The target is the RNA polymerase sigma-24 subunit, ECF subfamily, from Bacteroidales, and the binder is a minibinder.

Target sequence: MQDTERSELYLISHGNEMAFDGFMERYSAKIFYHIFGILGDYELSEELSSDVFLEVWQHRKELPKIGNILGWINTIAFNKAVSALRKKRKKQNISLEEVPDFYFPELKSPIDGIISEEECRKLNKAIDALPPRCKHIFFLAKIEEMSYDEISQLLQISKATVNYHISFALSVLREKLRKAM

Starting binder sequence: PYFSKFARFLLILFLALQDNIEDMLASGGFSEDEAEELRELREKFRSYYEAFQEAIAEEYRRR

Computed backbone of the complex, before any changes:
């Protein structure tokens, strides 16, 4: 863990609001996209992102004790996003699944010259076809760059289960991209 | 913006897909035709990965 990050957490734990502003600036995009990946609702995701950071501030005295700050924040974000999704699904009489769907942002330039809009749509479709649990674990491992140990602890599943989901996701994506590209 | 999370996701995805194919080839059990198809697919993912890296470098130089 970086010296600067350690110092920031210490300052926040003692009520330093300037350090907390820096912390929020550093993590806000990651937290928002994590929640948005689950909910697909922009305005609700902004609201929940604010709620995540409010909870971080409320528990600020514990921050120096947390070994994996990103993992801890992601747990808070995940729990809030899943709770919100479940409330939304109760209103819709959901009978299908409890695992949230993820949304990946649509591709925009500067990569248009590498991957066409059609190829991008096919890639997004392939990702959307993943079982929601696999999609979530793949996101945590490959986008948030969490170790399999961290994911195992976060989701309360074995490392073997984490590995299974990632391998399955890669096999599905490989096959769909083979046909589409 | 210079480099989005989605752009980074694509780099990681194509690299992971290459590694996945390498693991499959190392495990064996594929016919010569199947192994060649896998190698061609790995090369396709590698070419996307390299083109994407160059596009990011080009975008960075413009800014």
């Amino acid at each position: 863990m970086q010296d600067t990050e350690r110092s920031e957490l210490y300052l926040i734990s003692h009520g330093n609001e300037m350090a907390f502003d820096g912390f929020m600036e550093r993590y806000s995009a990651k937290i928002f996209y994590h929640i948005f990946g689950i909910l697909g609702d922009y305005e609700l995701s902004e609201e929940l992102s604010s709620d995540v950071f409010l909870e971080v501030w409320q528990h600020r005295k514990e921050l120096p004790k947390i070994g994996n700050i990103l993992g801890w924040i992601n747990t808070i974000a995940f729990n809030k996003a899943v709770s919100a999704l479940r409330k939304k699904r109760k209103k819709q009489n959901i009978s299908l699944e409890e695992v949230p769907d993820f949304y990946f942002p649509e591709l925009k330039s500067p990569i248009d010259g590498i991957i066409s809009e059609e190829e991008c749509r096919k890639l997004n479709k392939a990702i959307d076809a993943l079982p929601p649990r696999c999609k979530h674990i793949f996101f945590l491992a490959k986008i948030e760059e969490m170790s399999y140990d961290e994911i195992s602890q976060l989701l309360q599943i074995s490392k073997a289960t984490v590995n299974y989901h990632i391998s399955f996701a890669l096999s599905v994506l490989r096959e769909k991209l083979r046909k589409a590209m | 913006p210079y480099f989005s999370k989605f752009a980074r996701f694509l780099l990681i995805l194509f690299l992971a897909l290459q590694d996945n194919i390498e693991d499959m080839l190392a495990s064996g059990g594929f016919s010569e035709d199947e192994a060649e198809e896998l190698r061609e697919l790995r090369e396709k993912f590698r070419s996307y990965y390299e083109a994407f890296q160059e596009a990011i470098a080009e975008e960075y130089r413009r800014r």

The structures and binding outcomes discussed here are all computed from predicted interfaces; none has been measured.

Let the starting design be the incumbent, the design that each new one has to beat. What should we expect if helix 1 of the binder takes N to Q at position 20 while helix 2 takes F to K at position 45? The pair is predicted to be harmful, and the incumbent stays. In the incumbent, the binder's N20 rests on the target's L170 and hydrogen-bonds to R174, while F45 covers L177. The new pose is too uncertain to show what replaces these contacts. Perhaps a charged lysine suits greasy L177 poorly, but the two changes are not separated.

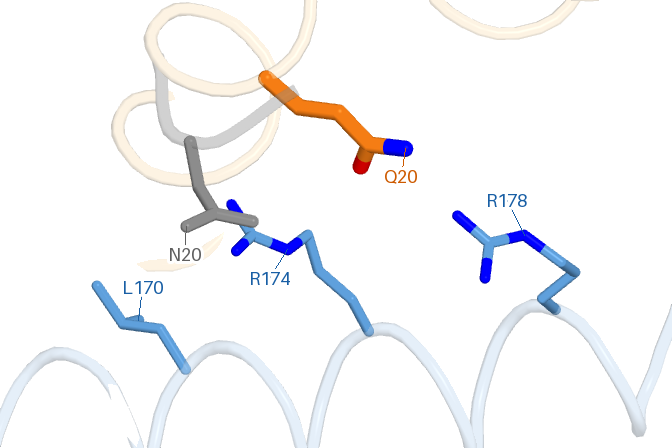
N to Q at position 20, old side chain gray and new one orange, with target residues L170, R174 and R178 in blue. Here and below, any dashes link polar atoms that lie close in one sampled model; the text goes by what most predictions agree on, which may be fewer bonds.

Now take K to I at position 5, in the loop before helix 1, together with E to W at position 37 in helix 2. Does swapping two charged residues for hydrophobic ones pay? This step underperforms the incumbent in silico, so neither change is kept. K5 had lain against the target's Y33, and E37 had formed a salt bridge with R178. Neither isoleucine nor tryptophan can form that kind of charge pair, which may matter here, though the model gives no reliable view of the new contacts.

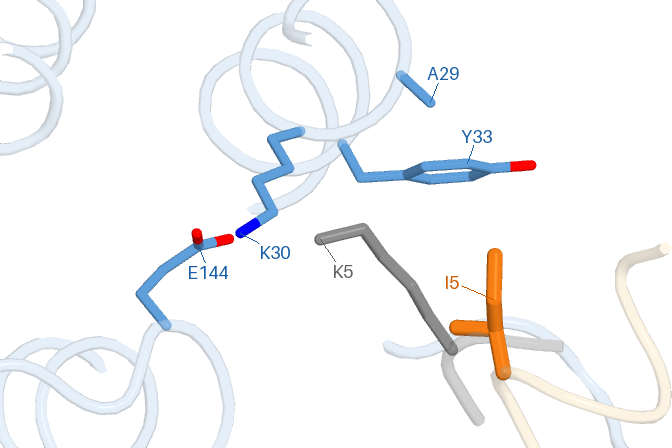
K to I at position 5, the variant laid onto the earlier design's pose, with target residues A29, K30, Y33 and E144.

What if position 37 goes from E to F instead, alongside F to L at position 6 in the loop? The modelled interaction gets weaker, and the incumbent survives again. The binder's F6 had been sitting against L107 and C120 of the target, with E37 still paired to R178. Leucine is smaller than phenylalanine and has no ring, so it may fill the space by L107 less well. Phenylalanine at 37 also gives up the charge, and the step cannot say which loss counts more.

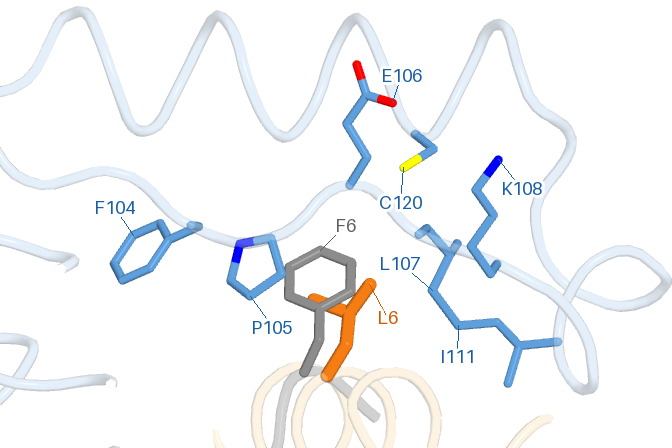
F to L at position 6, the variant laid onto the earlier design's pose, with target residues F104, P105, E106, L107, K108, I111 and C120.

Would a longer, more flexible side chain do better in that loop? Try F to M at position 6, with M to Y at position 24 in helix 1. The combination is computed to be unfavorable and is dropped. Before the change, F6 touches L107 and C120, and M24 lies along the target's R174. Methionine also lacks the aromatic ring, a plausible reason for the loss, but the tyrosine at 24 could equally be to blame. The variant's own contacts cannot be read with confidence.

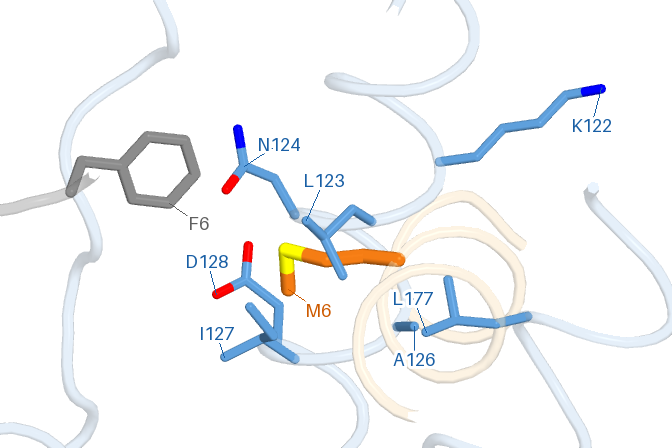
F to M at position 6, the variant laid onto the earlier design's pose, with target residues K122, L123, N124, A126, I127, D128 and L177.

Here is one that looks tempting on paper. The binder's L41, in helix 2, lies over two arginines of the target, R174 and R178. Suppose it becomes acidic, L to E at position 41, while E to F is made at position 59, farther along the same helix. The pair is predicted to be damaging, and the incumbent stands. Opposite charges should attract, so the contacts do not explain the result. E59 had no steady contact with the target, and the new pose is too vague to show whether E41 ever meets the arginines.

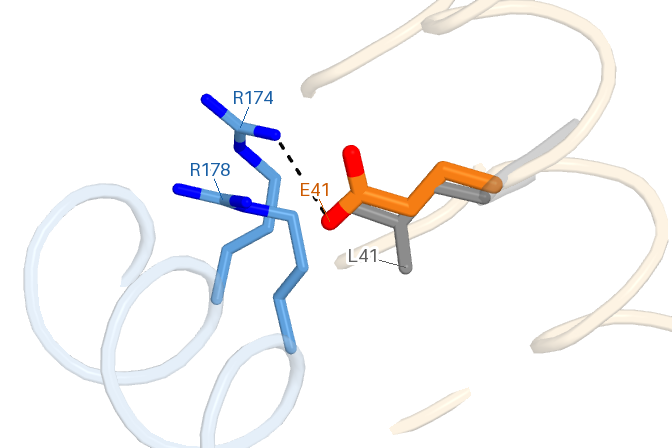
L to E at position 41, with target residues R174 and R178.

What does a single hydroxyl group do? In helix 1, F to Y at position 9 is the only change. It is predicted to be harmful, and this time no partner shares the blame. F9 is buried against the target's I127, F138 and I143. Tyrosine keeps the ring but adds a polar group, which is probably unwelcome among such greasy neighbors. The predicted pose is not firm enough to show where Y9 goes.

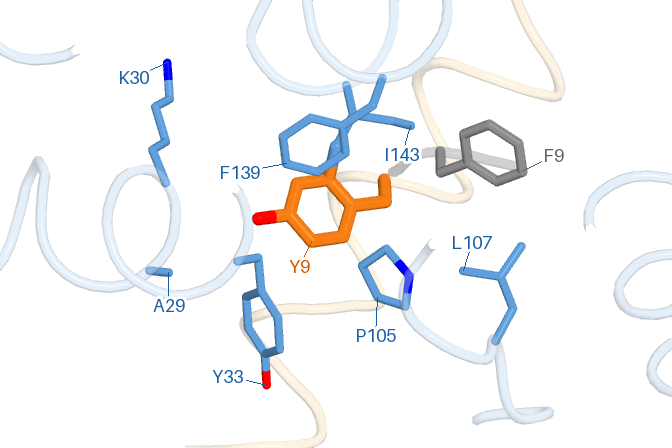
F to Y at position 9, with target residues A29, K30, Y33, P105, L107, F139 and I143.

Turn to helix 2 and make Y to L at position 48 and F to E at position 52. Can this stretch do without its two rings? The step comes out behind in silico, so both rings stay. Y48 had touched I115 and M181 and hydrogen-bonded to E119, while F52 had covered I111 and I114. A charged glutamate facing two isoleucines is a likely weak point, and leucine cannot make the hydrogen bond. Without a trustworthy new pose, the shares stay unknown.

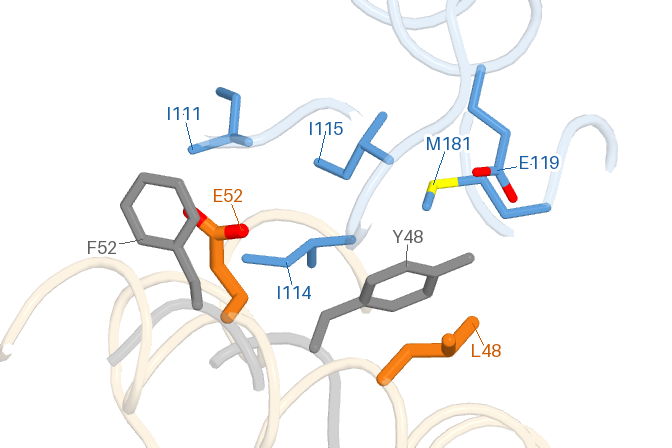
Y to L at position 48 and F to E at position 52, the variant laid onto the earlier design's pose, with target residues I111, I114, I115, E119 and M181.

Can changes away from the interface matter? Take F to Y at position 30, in the loop between the helices, and D to E at position 33, early in helix 2. Together they are predicted to be advantageous, and the design carrying both becomes the incumbent. Yet neither residue steadily touches the target, before or after, and the modelled salt bridge from E37 to R178 disappears. The contacts do not account for the gain. They do suggest that this salt bridge is not essential.

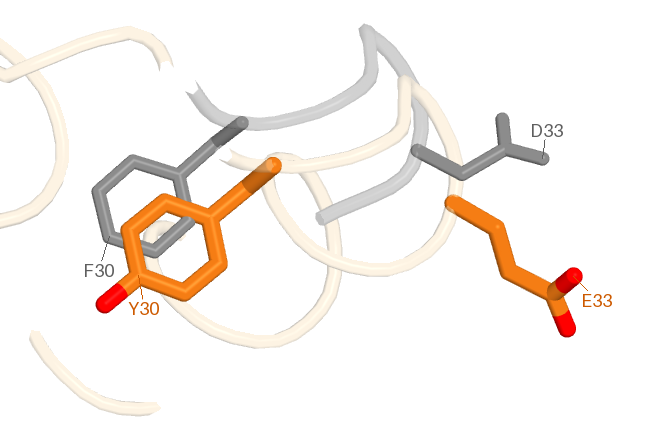
F to Y at position 30 and D to E at position 33, where no target residue is close enough to be drawn.

Next, what happens near the start of the chain with F to V at position 3, made along with S to R at position 47 in helix 2? The modelled interaction gets stronger, and both changes are carried forward. The binder's F3 had leaned on P110 and I111; the smaller V3 sits against L107 and S109 instead. A55 of the binder picks up P110, possibly because the smaller valine leaves room. R47 makes no steady contact, so its part in the gain is unclear.

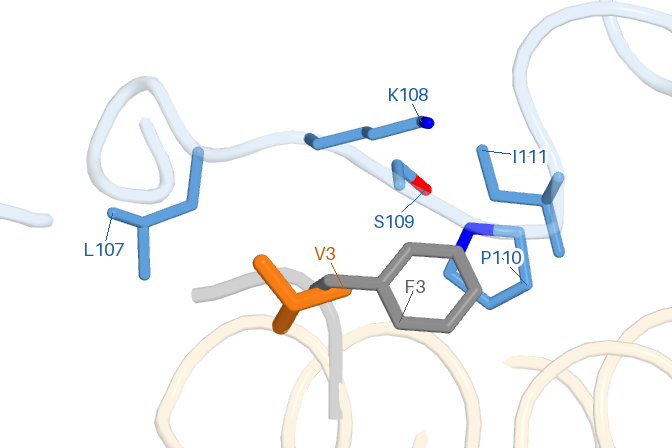
F to V at position 3, with target residues L107, K108, S109, P110 and I111.

Is a contact always worth keeping? Put Y to P at position 2, in the loop, and A to S at position 16, in helix 1. This step is computed to be favorable, and the new design takes over as the incumbent. Y2 had touched the target's Y33 and P105, and P2 holds neither. V3 also lets go of S109. On the other side of the ledger, S16 keeps A16's contact with L170 and adds a hydrogen bond to K142. That polar gain may outweigh what the loop loses, although the two changes were never tested apart.

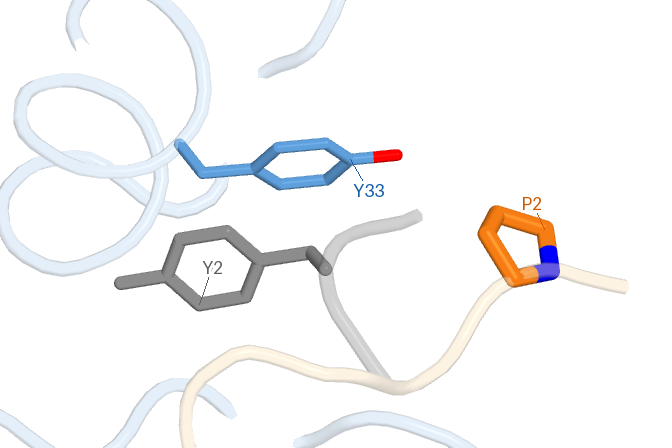
Y to P at position 2, the old binder laid onto the new pose, with target residue Y33.

Suppose helix 1 gets a bulkier residue, A to F at position 7, and F to Y at position 9 returns beside it. The result is predicted to be badly damaging, and the incumbent holds. F7 still touches only I111, as A7 did, so the added bulk brings no new partner. F9 had touched F104, I127, F138, K142 and I143; Y9 keeps only I143. The binder's K5 also loses I143 and its salt bridge with E144, and R8 no longer rests on E145. The added polarity at position 9 again looks ill suited to a greasy site.

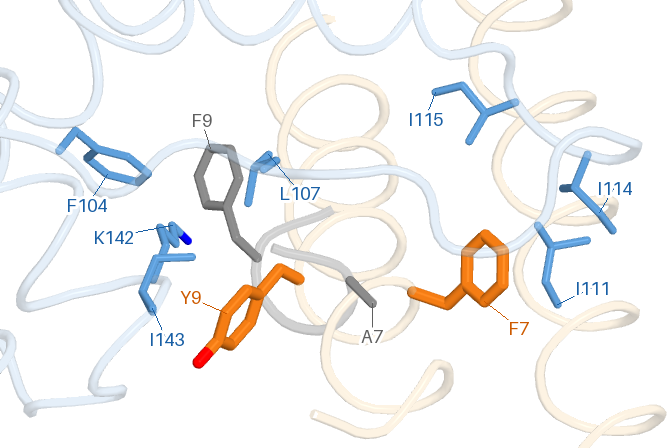
A to F at position 7 and F to Y at position 9, with target residues F104, L107, I111, I114, I115, K142 and I143.

Could histidine serve at position 7, and a large ring at 41? The changes are A to H at position 7 and L to W at position 41. The design falls far behind in silico and is set aside. H7 keeps I111 and adds P110, while W41 keeps R178 but trades R174 for M181. The binder's F14 swaps M181 for I115, and K5 again loses I143 and its salt bridge with E144. Lost charge pairing may contribute, but new contacts plainly do not guarantee a better prediction.

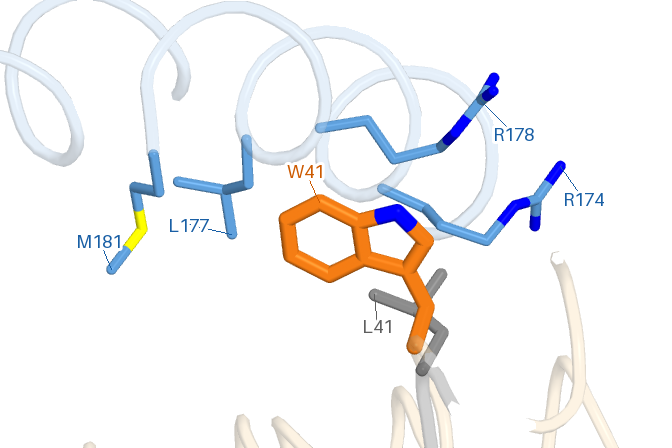
L to W at position 41, with target residues R174, L177, R178 and M181.

What about a polar but uncharged residue over the arginines? Make it L to Q at position 41, with A to V at position 55 near the end of helix 2. The pair is predicted to be harmful, so the incumbent remains. Q41 stays on R178 and hydrogen-bonds to the backbone of R174, and V55 settles on I114, where A55 had made only passing contact with P110, I111 and I114. V3 gains P110, while K5 loses I143. A hydrogen bond gained is evidently not enough, and the contacts leave the reason open.

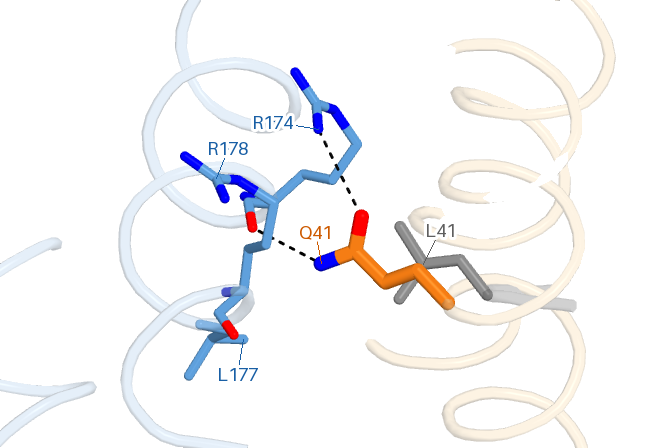
L to Q at position 41, with target residues R174, L177 and R178.

How much does the shape of a greasy side chain matter? Try L to I at position 10 in helix 1, with L to Y at position 41. The modelled interaction gets much weaker, and neither change is kept. L10 had rested on I111 and I115, and L41 on R174 and R178. Isoleucine is as greasy as leucine but branches differently, so shape may be at fault at position 10. Tyrosine at 41 is just as much a suspect, and the pose is too unsure to settle it.

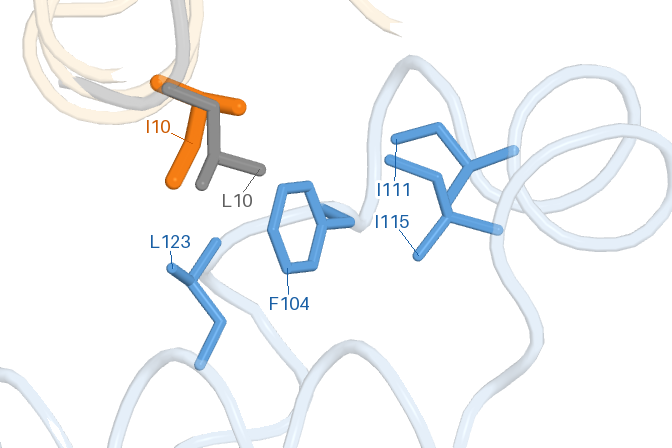
L to I at position 10, with target residues F104, I111, I115 and L123.

Now keep L41 and change only position 10, this time L to F. Does a ring fit where leucine sat? The change is predicted to be helpful, and the design with F10 becomes the incumbent. F10 keeps I115, gives up I111, and reaches L107, P110 and L123. F52 gains P110, A55 gains I111, and K5 forms a hydrogen bond with Y33. There are costs: K5 loses I143 and the E144 salt bridge, and F6 loses C120. The larger aromatic side chain probably covers more of the greasy surface.

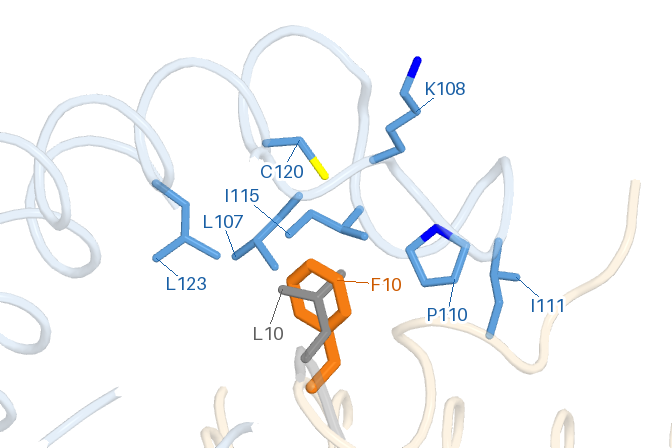
L to F at position 10, with target residues L107, K108, P110, I111, I115, C120 and L123.

Can the tyrosine at position 48 be spared in this new setting? Make Y to L there, with E to D at position 22 in helix 1. The pair is predicted to be strongly harmful, and the incumbent stays. Y48 had touched I114 and M181; L48 keeps only M181. F52 lets go of I111, K5 loses its hydrogen bond to Y33, and V3 gains P110. Position 22 has no steady contact with either residue. The smaller, ringless leucine probably covers less, though the step does not isolate it.

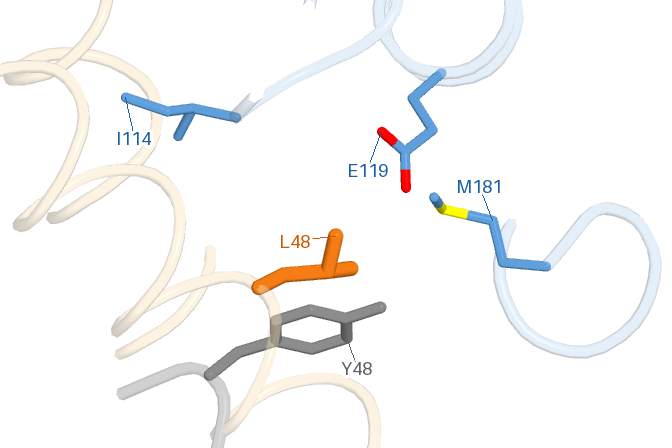
Y to L at position 48, with target residues I114, E119 and M181.

And if Y to E at position 48 is made alone? It is computed to be very unfavorable, and the incumbent is unchanged. Here the loss belongs to this one change. Glutamate gives up the ring and puts a negative charge beside I114 and M181, with the acidic E119 nearby, a poor match in size and in charge. The variant's pose is not clear enough to show its contacts.

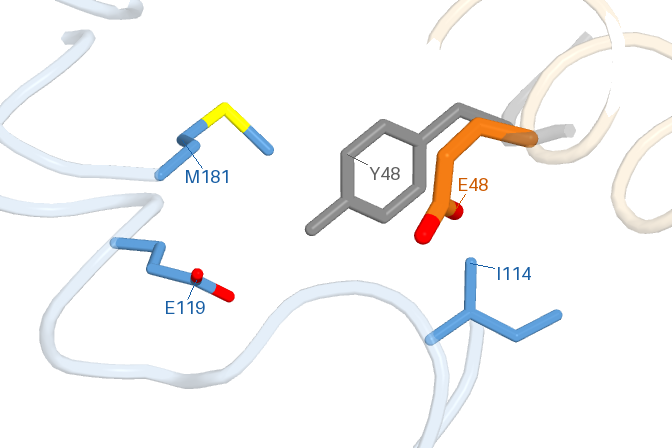
Y to E at position 48, the variant laid onto the earlier design's pose, with target residues I114, E119 and M181.

The overall best is therefore the design that gained F10. It also carries P2, V3, S16, Y30, E33 and R47, and it is predicted to be far better than the starting design.

Best binder sequence: PPVSKFARFFLILFLSLQDNIEDMLASGGYSEEEAEELRELREKFRRYYEAFQEAIAEEYRRR

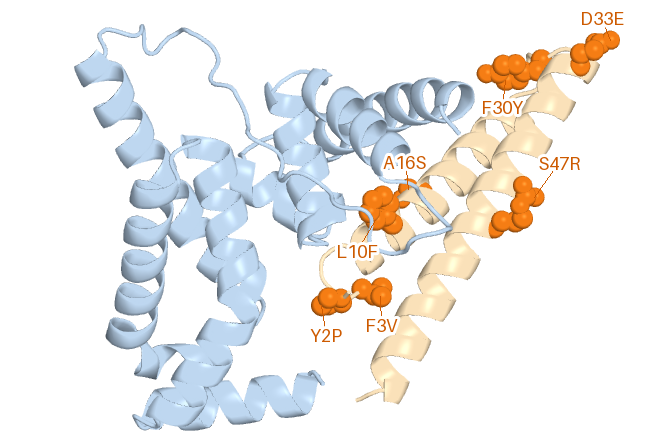
The whole final complex, target pale blue and binder pale orange, with the side chains that differ from the start shown as orange spheres.

So what does this target want from a binder? The predictions favor a greasy, largely aromatic face. F9 should stay phenylalanine, since tyrosine fails alone as well as in company. Position 10 favors phenylalanine over leucine, to cover L107, P110, I115 and L123. Position 48 favors tyrosine: glutamate fails alone, and leucine fails in both of its pairings. F6 and F52 also look worth keeping, but every change there came with another.

Around the target's basic residues, the advice is less simple. Leucine at 41, lying over R174 and R178, outlasts glutamate, glutamine, tryptophan and tyrosine, though each arrived with a partner. Serine at 16 is promising for its hydrogen bond to K142, but it came in with P2. The E37 salt bridge can vanish from a design that still improves, so it deserves less weight than its charge suggests.

What is best avoided? The predictions speak against polar or charged groups in the greasy center, and more tentatively against replacing the small alanine at 7. They also warn against counting contacts as if each were a gain: some steps add them and fall behind, while F30 and D33 change without touching the target and the design moves ahead.